# Side-chain choices in a nanobody against a VOC domain protein

The target is a VOC domain-containing protein from Actinomycetes, and the sequence used here may represent just one domain of it.

Target sequence: MSDTPDVGFNGVHHLSLTVTDLEASVAWYQRVFRTERLDVKIPHYGRKETGYSVLLPEPRSGLIFGLHTNTGNRGEPFDEARTGLDHVSFSVASRDDLVAWTVWLDSLGIDHTGVVDETDPIVYSTVVFRDPDNIQLELIVAS

Starting nanobody sequence: DVQLVESGGGLVQPGGSLRLSCAASESISNFKLLAWYRQGPGEQRELVAVIFLNGDALYADSVKGRFTISRDNAKNMVYLLMSNLRPEDTAVYYCNRLTDDPWGQGTQVTVSS

Co-folded model of the target and the binder:
Amino acid sequence: MSDTPDVGFNGVHHLSLTVTDLEASVAWYQRVFRTERLDVKIPHYGRKETGYSVLLPEPRSGLIFGLHTNTGNRGEPFDEARTGLDHVSFSVASRDDLVAWTVWLDSLGIDHTGVVDETDPIVYSTVVFRDPDNIQLELIVAS
Amino acid sequence: DVQLVESGGGLVQPGGSLRLSCAASESISNFKLLAWYRQGPGEQRELVAVIFLNGDALYADSVKGRFTISRDNAKNMVYLLMSNLRPEDTAVYYCNRLTDDPWGQGTQVTVSS
């Protein structure tokens, strides 16, 4: 029997994003992902004066989007070339779900890549689009 | 579709307590999120409490510290324990699993002296 503690986790609990216009982004994420809004302001741990987050539970996955204000944010768009986050990827069940997402995004007037199919290193398909701050969002199915 | 039936509402004085119940038509053991909402007179429906499959809970600031959401998977029940009730808590209360499921009839809570 190993002396190593059982150290694991159960997936991603929440995704926290700093945004330039909190209420605009809340509206955008609620519309695009059909989330709820929990009317709560969560101060930044240990940095209460720098801002707070609002929580948007996504009902199908259980994922929470946390959208943050931050007094250090100078209004710059997201740039994946900076150290930090490159993109966020959400799995869907099938390629048909990806097609449905493209129809949904079209109905909202949101530019996207369409369904892109790849075979190397494995078979997978994606749809990529951007939030109001240019944060890169991806939907994926992999076989 | 899952049917969720609310009960336990009533007339209560400020500072009072009520426990709302929500009975599900099928097992809730696999429901990732369960929630209580409320809709006051002339207001939009608002989310007040969420409980996760693992039992963690989140609350709107307006009810934090006064309301407790819980779930009993063996009985297929979700509860909302409301204490220190205020007139602004007057609303029809609904439970739902944060999906496109139909809304129930709700249960009326009236906080008045």

The site centres on two stretches of the target. One is a largely charged loop running from Arg34 to Lys41. The other includes the strand residues Leu55, Pro57, Glu58, Gly62 and Ile64, with Pro59, Arg60 and Ser61 forming a loop between the strands. His13 lies nearby in a separate loop.

All structures and effects described here are computed rather than measured, so real binding may differ. Each mutant is compared with the parent sequence, meaning the best design up to that point.

## 1. K32R

Lys32, in the nanobody's CDR1, only grazes target Ser61 and Gly62. With arginine in its place, predicted affinity decreases, and lysine stays. The mutant cannot be placed reliably on the target, so contacts do not explain why this conservative change costs anything.

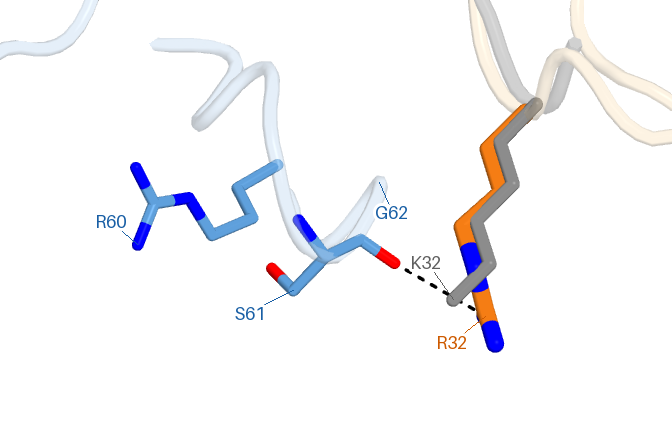
K32R beside target Arg60, Ser61 and Gly62, with the old side chain in gray, the new one in orange and target residues in blue. These views use one predicted model apiece and draw its polar contacts as dashes; the text follows the consensus of the predictions, so the two can differ.

## 2. L98Y

Leu98 in CDR3 rests against target Glu36 and Pro59. The tyrosine mutant ranks worse and is set aside. Its binding geometry is uncertain, but a rigid aromatic ring may be too bulky for the space that leucine fills.

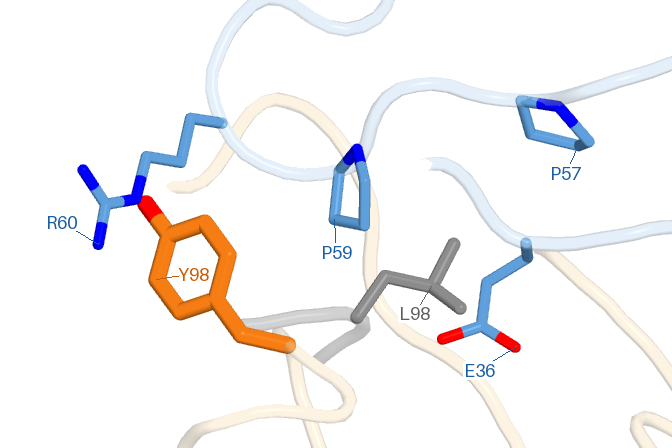
L98Y with target Glu36, Pro57, Pro59 and Arg60.

## 3. Y59L

Tyr59 in CDR2 makes only glancing contact with target Leu38 and Val40. Leucine leaves predicted affinity about the same, and the parent sequence is retained. This suggests a peripheral side chain, although the mutant yields no dependable pose to confirm it.

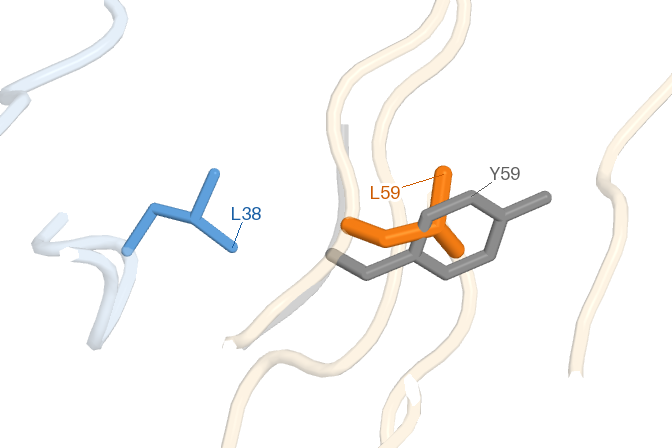
Y59L next to target Leu38.

## 4. T99R

Thr99 in CDR3 scarcely reaches target Pro59. Changing it to arginine is predicted to strengthen binding, and T99R enters the parent sequence.

Arg99 lies against target Pro59 and Arg60. Its longer side chain probably adds enough packing to outweigh having two positive charges close together. Elsewhere, binder Leu33 gains contact with target Pro59, and binder Asp100, initially paired with target Arg60, forms a salt bridge with target Arg34. Part of the benefit may therefore come from its neighbours.

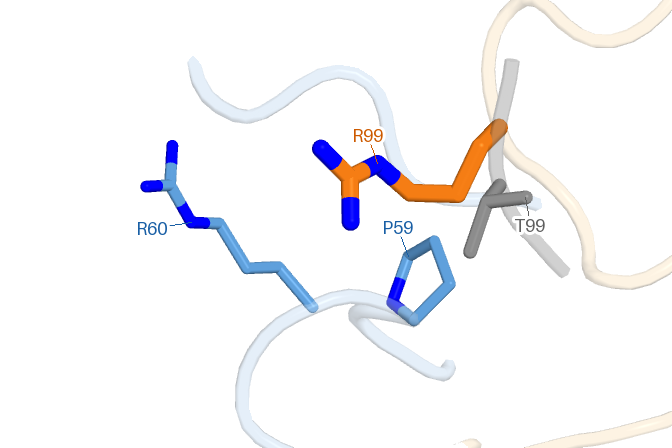
T99R with target Pro59 and Arg60.

## 5. D100Y

Tyrosine replaces Asp100, the CDR3 residue now paired with target Arg34. This mutant comes out behind in the prediction, so aspartate stays. No clear pose emerges, but a neutral ring cannot form a salt bridge, which is the likely cost.

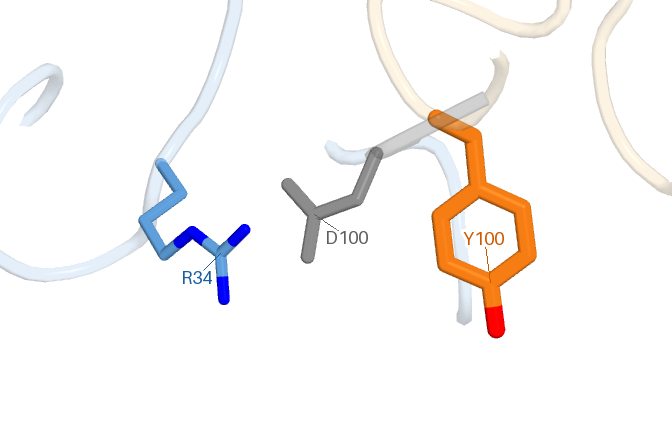
D100Y near target Arg34, with the mutant laid onto the parent's pose.

## 6. L98V

Binder Leu98, which touches target Glu36 and Pro59, is shortened to valine. Predicted affinity decreases sharply, and the change is dropped. The modelled complex is unreliable. Valine branches right beside the backbone and may lack the reach to cover these target residues.

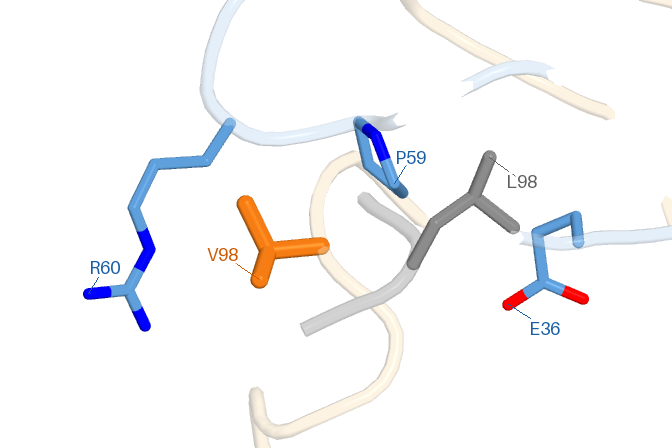
L98V with target Glu36, Pro59 and Arg60.

## 7. D100N

Binder Asp100, the partner of target Arg34, becomes its amide counterpart, asparagine. The change is expected to reduce affinity greatly and is not kept. Although the mutant has no well-defined pose, the comparison is informative: asparagine keeps nearly the same shape, so the missing negative charge is the probable cause.

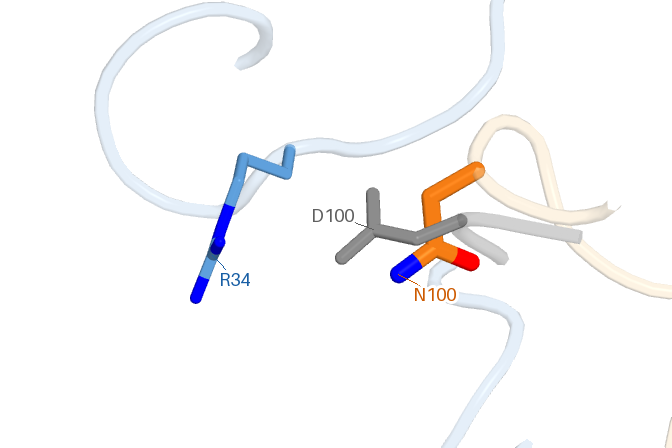
D100N beside target Arg34.

## 8. L33A

Leu33 in CDR1 covers target Pro57, Pro59 and Gly62. The alanine mutant ranks far worse, leaving the parent sequence as it is. Its placement on the target is uncertain. Proline rings offer nonpolar surface, and a lone methyl group probably buries too little of it.

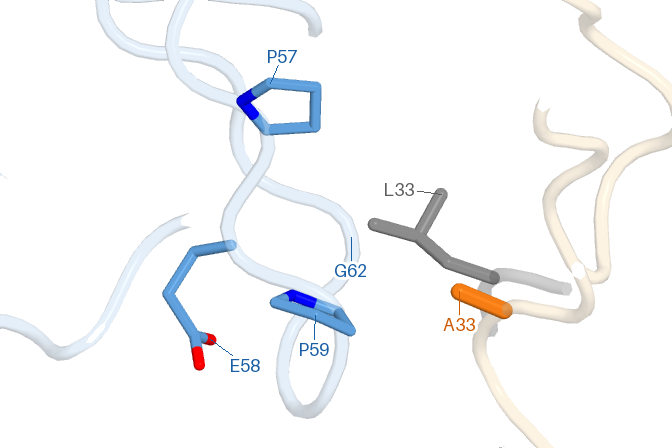
L33A with target Pro57, Glu58, Pro59 and Gly62.

## 9. L98P

Proline takes the place of binder Leu98, which sits against target Glu36 and Pro59. This is predicted to weaken binding substantially, and the mutant is discarded. No trustworthy pose is found. Proline shortens the side chain's reach, removes the backbone NH and restricts the backbone, any of which could disturb CDR3.

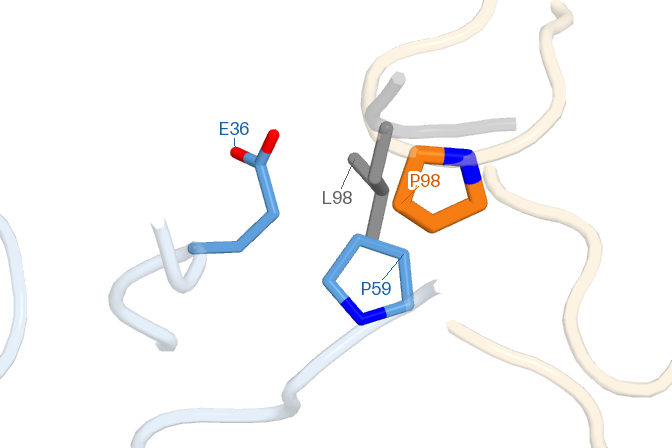
L98P next to target Glu36 and Pro59.

## 10. L98M

Binder Leu98, still in contact with target Glu36 and Pro59, becomes methionine. Predicted affinity increases, and L98M is carried forward.

Met98 touches the same residues, so the contacts alone do not explain the gain. A long, flexible, unbranched chain may settle onto this surface more closely than leucine does. That reading also fits the losses with bulky tyrosine and with the shorter valine and proline.

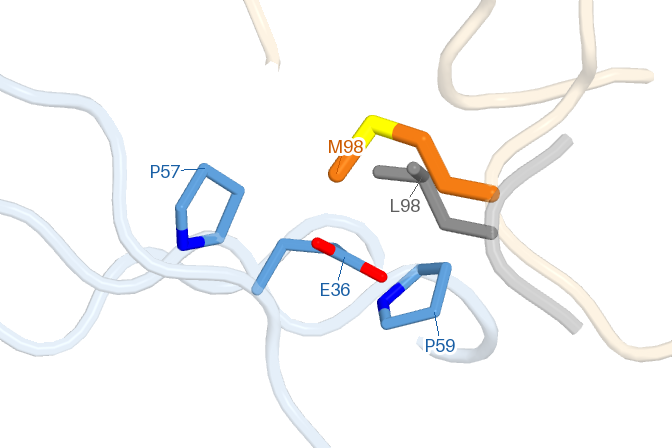
L98M with target Glu36, Pro57 and Pro59.

## 11. L58D

Leu58 in CDR2 makes a hydrophobic contact with target Leu38. With aspartate here, the mutant comes out far behind in the prediction, and leucine is retained. The new arrangement is uncertain, but a carboxylate against nonpolar surface would probably lose its surrounding water without gaining a partner.

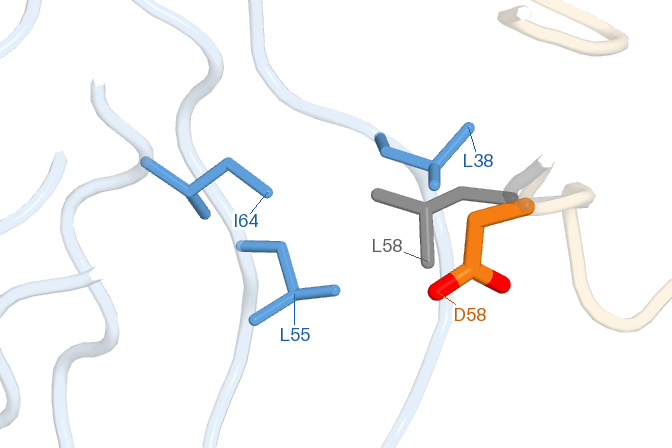
L58D laid onto the parent's pose, with target Leu38, Leu55 and Ile64.

## 12. L33I

In the current parent sequence, binder Leu33 touches target Pro59 and Gly62. Its isomer isoleucine is expected to enhance affinity, and the change is adopted.

Ile33 keeps those contacts and adds target Pro57, while binder Phe52 gains contact with target Gly62. Since size and hydrophobicity hardly differ, the advantage probably lies in shape, with the relocated branch fitting better against the prolines.

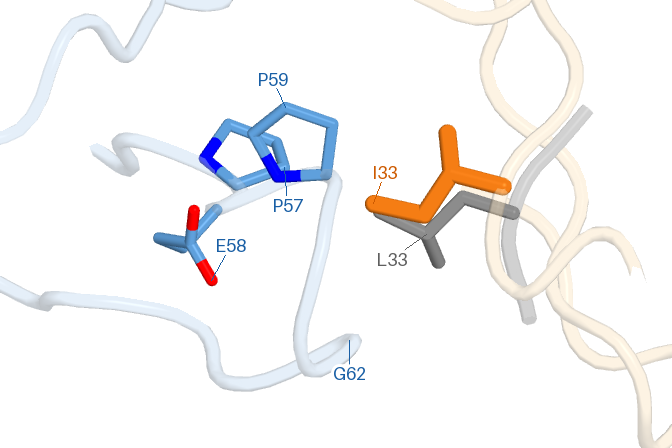
L33I with target Pro57, Glu58, Pro59 and Gly62.

## 13. D100E

Binder Asp100, salt-bridged to target Arg34, is lengthened by one methylene to glutamate. Predicted affinity decreases steeply, so aspartate remains.

Glu100 finds no lasting contact with the target. Binder Ile33 also loses target Pro57 and binder Arg99 loses target Arg60, although binder Met98 picks up Pro57. Negative charge alone appears insufficient: the carboxylate probably has to sit at aspartate's distance from the backbone.

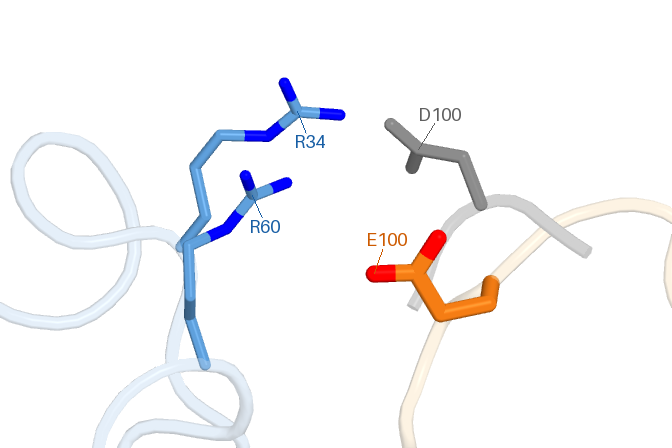
D100E with target Arg34 and Arg60.

## 14. I33W

Binder Ile33 lies across target Pro57, Pro59 and Gly62. The tryptophan mutant ranks worse and is not carried forward.

Trp33 keeps the prolines but trades target Gly62 for Glu36. Binder Phe52 also loses Gly62, and binder Met98 and Arg99 both lose target Pro59. The large ring seems to displace its neighbours, and a new salt bridge from binder Arg99 to target Glu36 does not make up the difference.

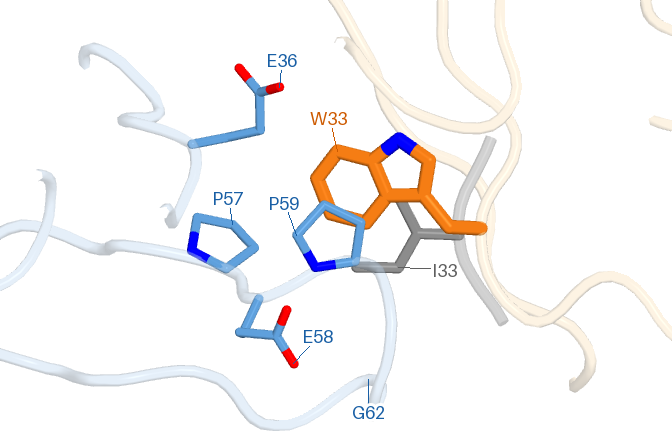
I33W with target Glu36, Pro57, Glu58, Pro59 and Gly62.

## 15. F52L

Phe52 in CDR2 leans on target Gly62 and Ile64. Leucine comes out ahead in the prediction, and F52L joins the parent sequence.

Leu52 keeps only Ile64, while binder Val50 now reaches target Pro57. Binder Glu46 is no longer close to the similarly charged target Asp39, and binder Leu58 leaves target Leu38. The smaller side chain may let the nanobody settle differently, improving nearby packing and easing a repulsion.

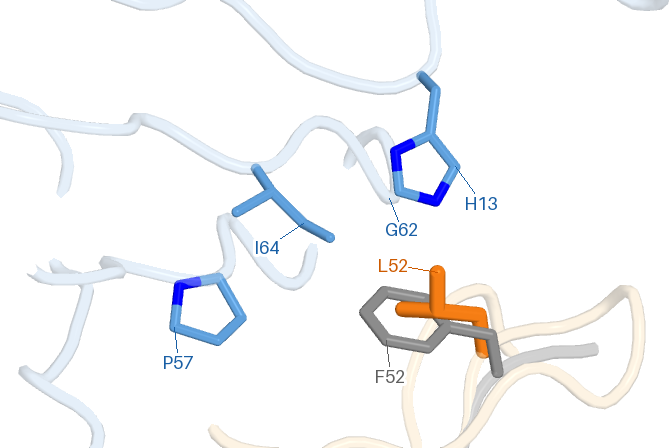
F52L with target His13, Pro57, Gly62 and Ile64.

## 16. D100L

Binder Asp100, still paired with target Arg34, is changed to leucine, which is similarly branched but nonpolar. The change is predicted to weaken binding markedly and is rejected.

Leu100 makes no consistent target contact. Binder Lys32, Ile33 and Val50 lose target Arg60, Gly62 and Pro57, respectively. Binder Leu52 gains target His13 and binder Arg99 pairs with target Glu36, but these do not compensate. The bridge to Arg34 may help hold the wider interface in position.

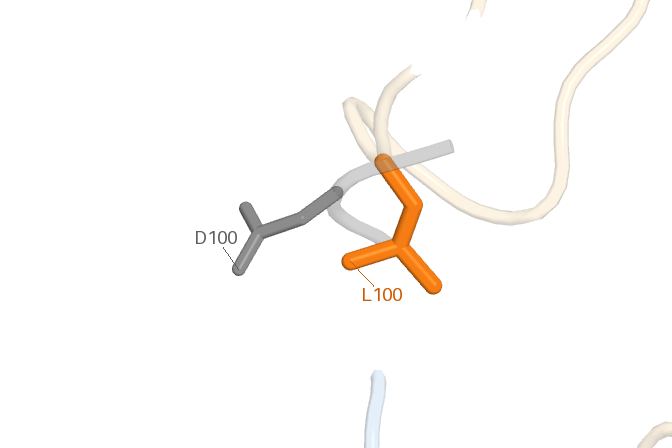
D100L with the parent laid onto the mutant's pose and no target residue near enough to be drawn.

## 17. L58R

Binder Leu58 now rests on target Leu55 and Ile64. Arginine is expected to reduce affinity severely, and leucine stays. The mutant's pose is unresolved. Since both charges fare badly at this position, the likely requirement is a nonpolar side chain to match the hydrophobic patch.

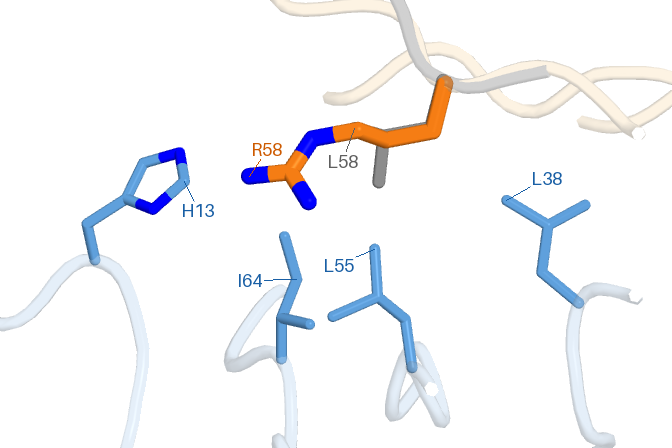
L58R laid onto the parent's pose, with target His13, Leu38, Leu55 and Ile64.

## The resulting design and what the target favors

The best design combines L33I, F52L, L98M and T99R. It ranks far better than the starting nanobody, and its interface is predicted with confidence.

Final sequence: DVQLVESGGGLVQPGGSLRLSCAASESISNFKILAWYRQGPGEQRELVAVILLNGDALYADSVKGRFTISRDNAKNMVYLLMSNLRPEDTAVYYCNRMRDDPWGQGTQVTVSS

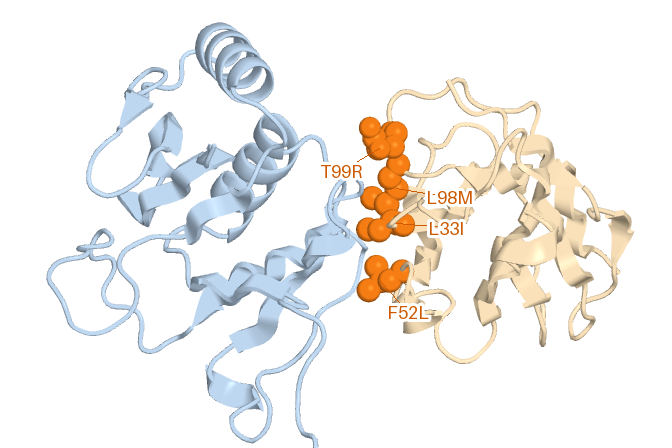
The final complex, with the target in pale blue, the binder in pale orange and the side chains that differ from the start as orange spheres.

The predictions favor medium-sized nonpolar side chains around target Pro57 and Pro59: isoleucine at binder position 33 and methionine at 98, with arginine at 99 extending the packing to target Arg60. They favor leucine at binder positions 52 and 58, which together cover target Ile64 and Leu55. At position 100, aspartate paired with target Arg34 outranks every alternative tried.

The framework also contributes modelled contacts, though no mutant tests them. Binder Tyr37 hydrogen-bonds to target Glu36, binder Leu47 touches target Leu38, and binder Asp61 hydrogen-bonds to the target backbone at Asp39 and Lys41.

The predictions disfavor small side chains or large aromatic rings at binder positions 33 and 98, proline at 98, either charge at 58, and neutralizing or lengthening Asp100. They also prefer lysine to arginine at 32. Overall, they favor closely fitted aliphatic packing alongside a precisely placed salt bridge.